# Refining a nanobody against a NadR/Ttd14 AAA domain protein

The nanobody in this study covers a patch of strand, helix and loop on a NadR/Ttd14 AAA domain-containing protein from Chloroflexota. All structures and binding effects come from a computer model, with none measured.

Target sequence: MRVVLVGICGSGKTALARRLGRLGYEVRECGQEHSEVPHMWQVISRPDILIYLDASEPVVERRGQRHYVKRHVETQRRRLAHARAHCDLYIMTDDLTESEVLELALKFLSHYVPQKTLHLTDNP

Starting nanobody: QVQLQESGGGLVQAGGSLTLSCAVSGLTSSINVMGWFRQAPGKEREFVAAINLGDGSTYYTDSVKGRFTISRDNAKNTVFLQMNSLKPEDTAVYYCAAQARPGVYVPGVAEFYDYWGQGTQVTVSS

Predicted complex (target, then binder):
């Protein structure tokens, strides 16, 4: 069961992927925020489960990665729009610790019923 | 603190249409997702549709895509499920449900919904 993480830069994808990987999950990050192909996450990563991590512009800046301009965040969100509409779990991480994000992901994964929820019919 | 009340269920012929309503009362400002689930006799409760109240995004289980539409009326704190082209397999008790955790959206997992209505029966005859 392949778990794919998408989300804006600075949303915590790498931290979650590392922690889920240590617990034995098959986890991959997808760089959908850098792609003009709306459904790249679906074709390239072929997930069974899509988890979307988000963060507000102020929080990303506060996390000390680099200064973002509002237009970069807006561009990334546009590129992520298809993934946002098709994700199985969405988490806004602004007010959550890495452990709290992990706990939410683990709760979701423990109740996930494997089924083919394909969104291929939504291809433009 | 949040109460959900479904209405609009009933008996309808196959191919017909029905609109379900869910009136939301109480501390409604904390609700970020509204959803519909259904349970047929002897089956597990299953996801039907959900709407994110923040951005209006909608989600549907595959068996209802193109036939059902979830929508909302913000002025009246009401969520609707328009059901078209109904089939006998759509016969179930339909439940309205709400998630009250800002920043988390899990459209298809019942365990993430904090509040539930009492259910309304939909029966589709052939």
């Amino acid at each position: 069961m392949r778990v794919v993480l998408v989300g804006i830069c600075g949303s915590g994808k790498t931290a979650l992927a590392r922690r889920l990987g240590r617990l034995g999950y098959e986890v991959r990050e997808c760089g959908q925020e850098h792609s003009e192909v709306p459904h790249m996450w679906q074709v390239i990563s072929r997930p069974d489960i899509l988890i979307y991590l988000d963060a507000s512009e102020p929080v990303v800046e506060r996390r000390g990665q680099r200064h973002y301009v509002k237009r970069h965040v807006e561009t990334q969100r546009r590129r992520l729009a298809h993934a946002r509409a098709h994700c199985d779990l969405y988490i806004m991480t602004d007010d959550l610790t890495e452990s709290e994000v992990l706990e939410l992901a683990l709760k979701f994964l423990s109740h996930y019923v494997p089924q083919k929820t394909l969104h291929l019919t939504d291809n433009p | 603190q949040v109460q959900l009340q479904e209405s609009g269920g009933g008996l309808v012929q196959a191919g017909g249409s029905l609109t379900l309503s869910c009136a939301v009362s109480g501390l409604t400002s904390s609700i970020n997702v509204m959803g519909w689930f259904r349970q047929a006799p002897g089956k597990e409760r299953e996801f039907v549709a959900a709407i994110n109240l923040g951005d209006g995004s909608t989600y549907y289980t595959d068996s209802v895509k193109g036939r059902f539409t979830i929508s909302r009326d913000n002025a009246k704190n009401t969520v609707f499920l328009q059901m078209n082209s109904l089939k006998p397999e759509d016969t179930a008790v339909y439940y309205c449900a709400a998630q009250a955790r800002p920043g988390v959206y899990v459209p298809g997992v019942a365990e993430f919904y904090d509040y539930w209505g009492q259910g309304t029966q939909v029966t589709v005859s052939s």

Numbering runs sequentially along each chain, without an antibody numbering scheme. Initially, the binder's CDR2 meets target A85 and H86, while its CDR3 follows the target strand at Y90 and M92 and rests against the helix bearing L104, K107, F108 and H111. Each variant is built on the running best, beginning with the starting nanobody.

## 1. Y59R

Binder Y59, in CDR2, hydrogen-bonds to the backbone of target A85 and lies against A85 and H86. As a variant of the running best, Y59R is predicted to be a much stronger binder.

Arginine keeps the A85 bond and H86 contact and also bonds to the target's C87 backbone. Its long, flexible side chain carries several hydrogen-bond donors, which plausibly suit exposed carbonyls at a helix end. Y59R is carried forward.

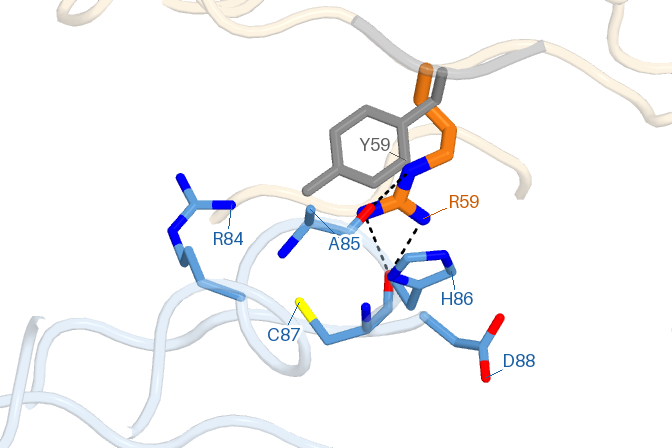
Y59R beside target R84 to D88, with the old side chain gray, the new one orange and target residues blue. Dashes in these pictures mark polar contacts in a single prediction; a bond that most other predictions lack is treated as absent in the text.

## 2. R59H

Binder R59 bonds to the target backbone at A85 and C87 and touches H86. The predicted affinity conferred by R59H trails that of the running best by a wide margin.

Histidine retains only the A85 bond, perhaps because it is too short to reach further. Binder R101 also loses contact with target L104. Arginine stays.

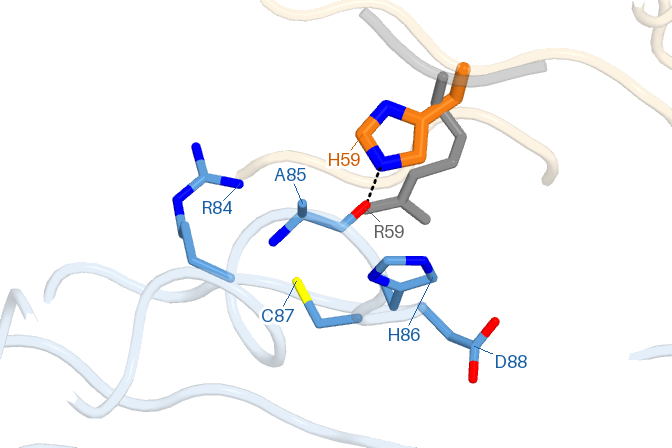
R59H beside target R84 to D88.

## 3. R59M

R59M exchanges the same backbone-bonding arginine for a flexible, nonpolar side chain. Swapping it in is expected to leave the nanobody a far weaker binder.

Methionine merely grazes target C87 and K116, and binder R101 again leaves target L104. Length without hydrogen-bond donors seems insufficient in this design, so R59 remains.

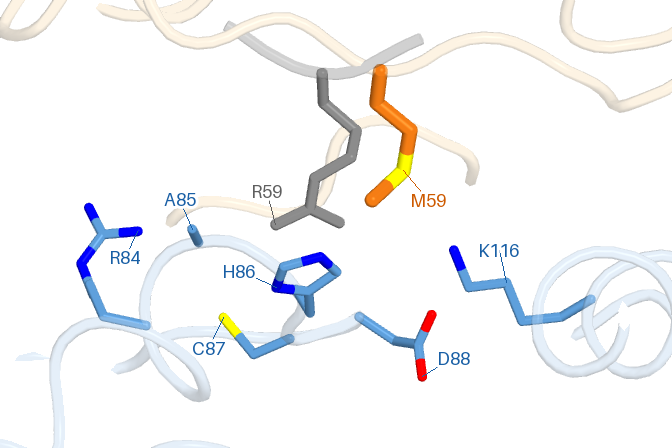
R59M with target R84 to D88 and K116.

## 4. R59L

R59L places a branched hydrocarbon where arginine meets target A85, H86 and C87. Relative to the running best, it is predicted to bind much worse.

Leucine makes no lasting target contact. Binder V106 gains target L89, while binder R101 loses target L104. The missing hydrogen bonds may contribute here, and the replacement is dropped.

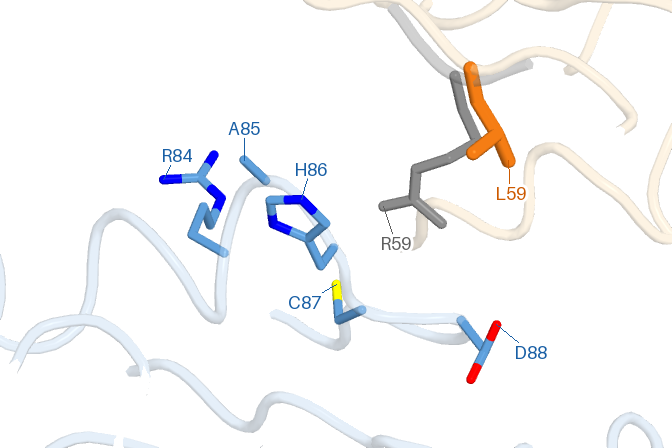
R59L beside target R84 to D88.

## 5. G103I

Binder G103, in CDR3, forms a backbone-to-backbone hydrogen bond with target M92. In our computational screen, G103I is predicted to weaken binding sharply.

Isoleucine preserves that bond and adds contact with target M92 and L96, but binder R101 loses target L104. The added bulk may strain a loop shape that glycine adopts easily. G103 is retained.

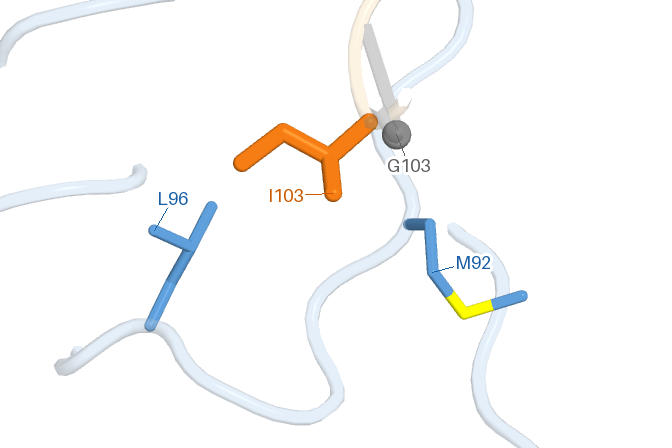
G103I with target M92 and L96.

## 6. V109I

Binder V109, in CDR3, rests against target F108 and H111. As a variant of the running best, V109I is a weaker binder in the model.

Isoleucine keeps both neighbors and reaches target Y112, yet the contact between binder R101 and target L104 disappears. Even one extra carbon may shift how the loop sits. Valine stays.

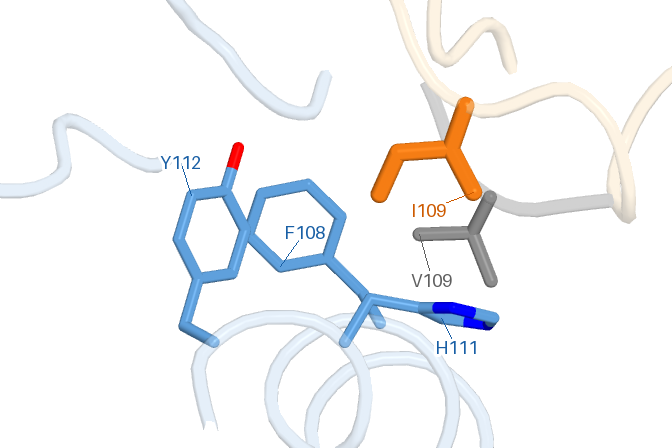
V109I with target F108, H111 and Y112.

## 7. F112G

Binder F112, in CDR3, lies against target K107 and F108. The computed affinity conferred by F112G falls far below that of the running best.

The model cannot place this variant confidently, so its contacts are unknown. Removing the ring presumably takes away a hydrophobic anchor, and glycine may also loosen the loop. F112 is kept.

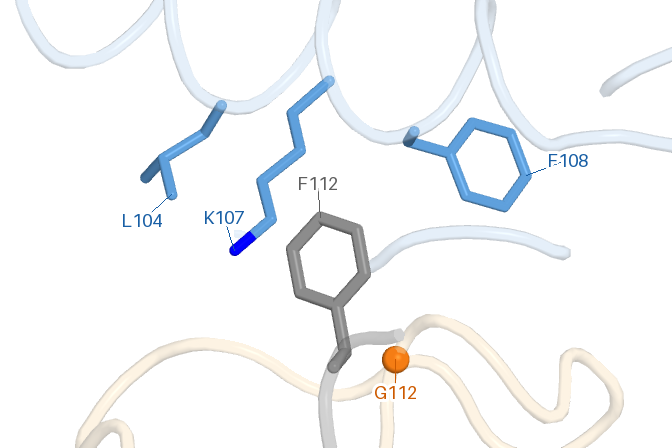
F112G with target L104, K107 and F108.

## 8. L53T+Y105T

Binder L53, in CDR2, has no persistent target contact, while Y105, in CDR3, touches target Y90 and bonds to it backbone to backbone. Swapping in L53T+Y105T is predicted to make the nanobody a stronger binder.

T53 likewise makes no lasting contact, and T105 preserves both interactions with Y90, so the contacts do not explain the gain. Threonine favors extended backbones, which might help strand pairing, but neither replacement can be credited alone. Both are carried forward.

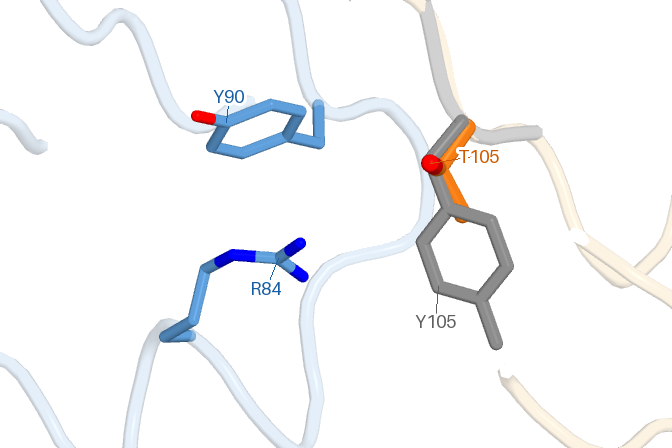
Y105T with target R84 and Y90.

## 9. V106A

Binder V106, in CDR3, sits against target F108. Relative to the running best, V106A probably binds better, according to the model.

Alanine still touches F108. Binder F112 now reaches target L89, although binder T105 no longer nestles against target Y90. The smaller side chain may give the phenylalanine room to settle. V106A joins the running best.

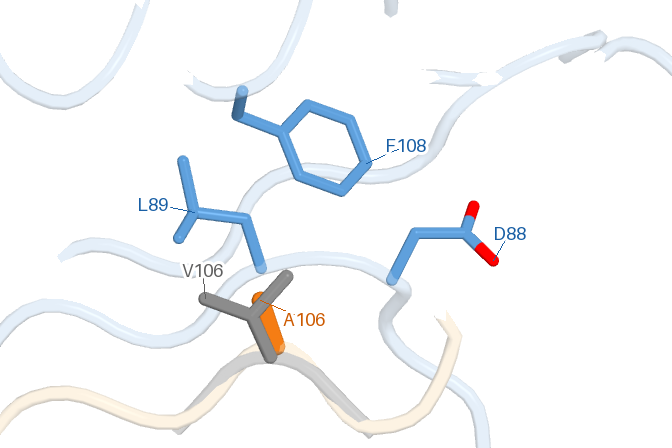
V106A with target D88, L89 and F108.

## 10. R59Y

Binder R59 now bonds to the backbone of target A85, H86 and C87 and leans on H86. R59Y restores the original tyrosine, and our screen predicts essentially unchanged binding.

Tyrosine bonds only to A85 and lies against A85 and H86. Arginine's earlier advantage has vanished, perhaps because the intervening replacements make the interface less dependent on this position. R59 stays.

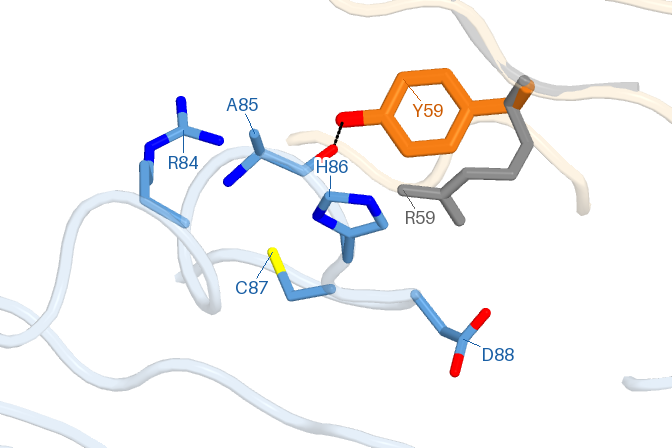
R59Y beside target R84 to D88.

## 11. S57G

Binder S57, in CDR2, only brushes target A85. As a variant of the running best, S57G is predicted to be about equally effective.

Glycine has no consistent target contact, suggesting that the serine's light touch contributes little. The running best keeps S57.

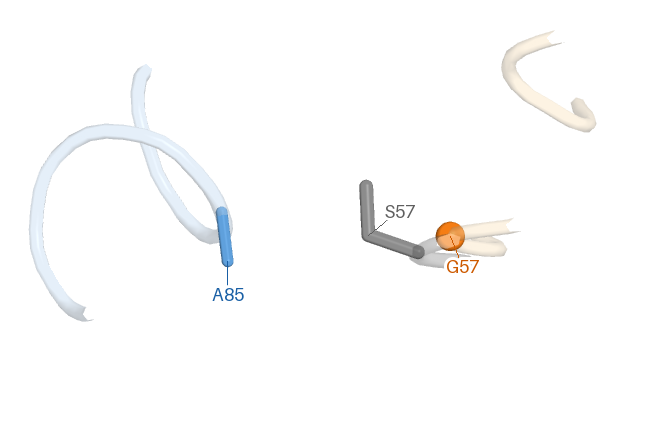
S57G near target A85.

## 12. R101M+F112L

In CDR3, binder R101 contacts target L104, and binder F112 contacts target L89, K107 and F108. The modelled affinity conferred by R101M+F112L trails that of the running best.

M101 scarcely reaches L104, and L112 keeps K107 and F108 but loses L89. Binder T105 regains its close fit against target Y90. However, binder V104 loses a contact with target L104, and binder E111 loses a backbone hydrogen bond to target K107. CDR3 seems to grip the helix less well, though either replacement could be responsible. Neither is kept.

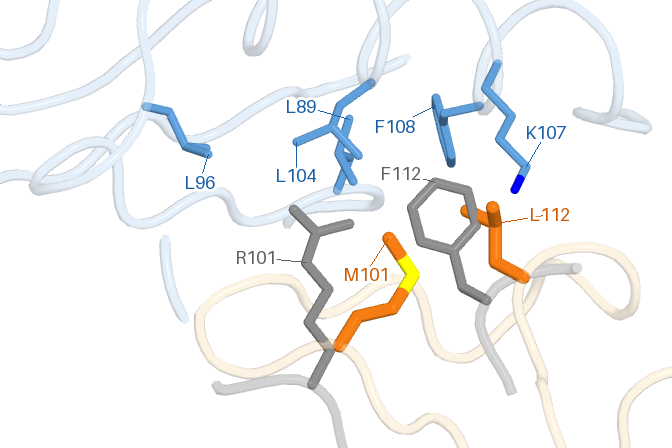
R101M+F112L with target L89, L96, L104, K107 and F108.

## 13. F112N

F112N puts a small polar amide in place of the binder ring that touches target L89, K107 and F108. Swapping it in is expected to leave a much weaker binder.

As with glycine, no reliable pose emerges. Asparagine is probably a poor match for this largely nonpolar patch, and F112 stays.

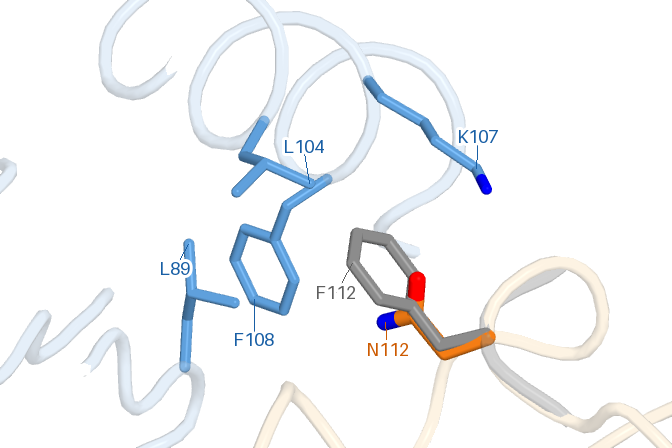
F112N laid onto the earlier design's pose, with target L89, L104, K107 and F108.

## 14. R59H+G103I

Binder R59 bonds to the target backbone from A85 to C87, and binder G103 pairs with target M92. Relative to the running best, R59H+G103I is predicted to bind worse.

H59 only touches H86, while I103 keeps the backbone bond and contacts M92 and L96. Binder R101 and V104 both lose target L104, and R101 sits near target K107, where like charges may repel. Binder T61, in the framework, also loses a hydrogen bond to target Q115. Each replacement was unfavorable earlier, but their shares here cannot be separated. Both are dropped.

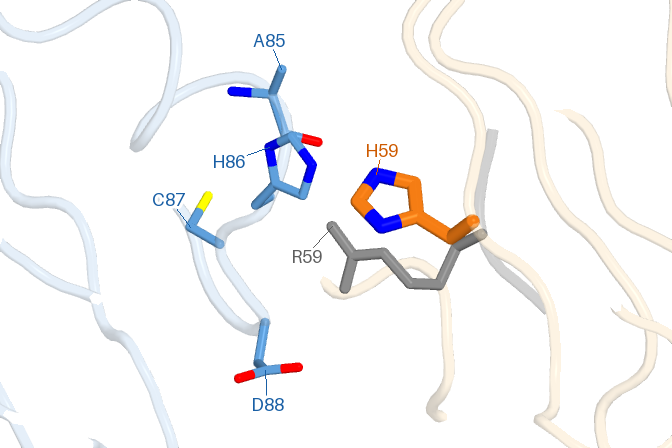
R59H beside target A85 to D88.

## 15. V109F

Binder V109 now touches target F108, H111 and Y112. In our computational screen, V109F is predicted to weaken binding.

Phenylalanine keeps F108 and Y112 but loses H111. Together with the isoleucine result, this suggests that the site favors a compact side chain. V109 remains.

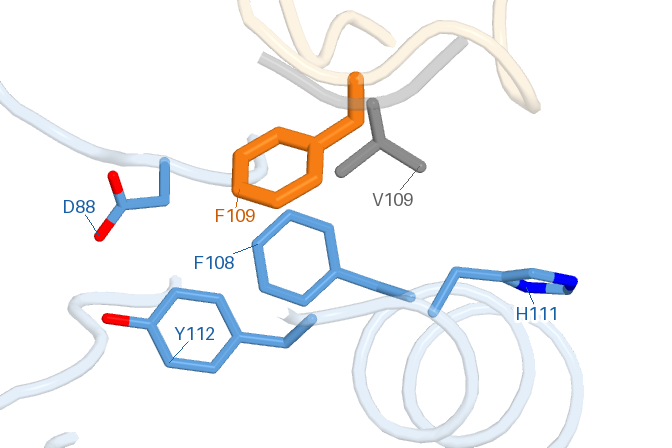
V109F with target D88, F108, H111 and Y112.

## 16. R59I

R59I removes the binder side chain that bonds to target A85, H86 and C87. As a variant of the running best, it is computed to bind about equally well.

Isoleucine makes no stable target contact, so the contacts do not explain the tie. Like the return to tyrosine, it suggests that position 59 matters less in this background. Arginine is retained.

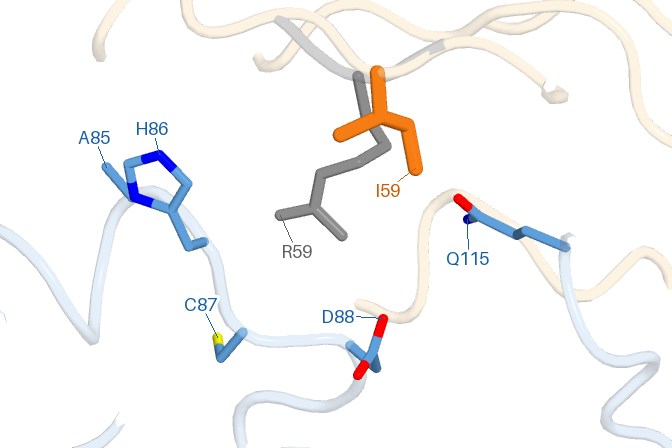
R59I with target A85 to D88 and Q115.

## What the predictions favor

The best design overall carries L53T+Y59R+Y105T+V106A. It is predicted to bind far better than the starting nanobody, with a confidently modelled interface.

Final nanobody: QVQLQESGGGLVQAGGSLTLSCAVSGLTSSINVMGWFRQAPGKEREFVAAINTGDGSTRYTDSVKGRFTISRDNAKNTVFLQMNSLKPEDTAVYYCAAQARPGVTAPGVAEFYDYWGQGTQVTVSS

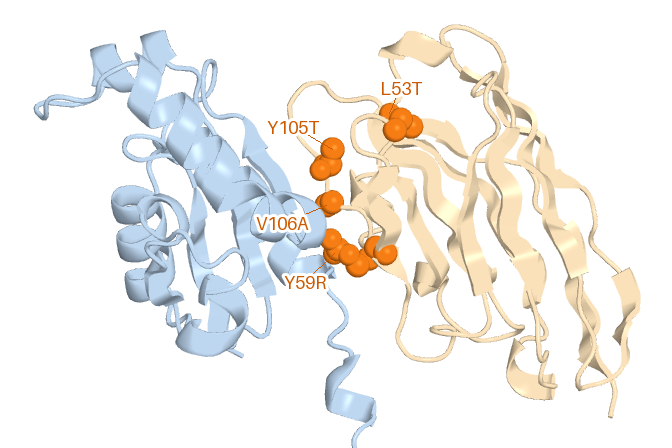
The final complex, with the target pale blue, the binder pale orange and side chains that differ from the start as orange spheres.

The predictions favor a CDR3 that pairs with the target strand while fitting closely against the neighboring helix. Binder G103 and T105 supply backbone bonds to target M92 and Y90, and binder F112 provides a large hydrophobic ring against target L89, K107 and F108. Small nonpolar side chains suit the binder positions around it, with alanine at 106 and valine at 109. Binder R101 and V104 cover target L104, a contact that many of the lower-ranked variants disturb.

Outside CDR3, binder T61 and D62 hydrogen-bond to target Q115. Arginine at binder position 59 suits the target backbone from A85 to C87 and gives a large predicted gain early, although tyrosine and isoleucine match it in the later design.

The model argues against small or polar replacements for binder F112 and against extra bulk at binder positions 103 and 109, even when that bulk adds contacts.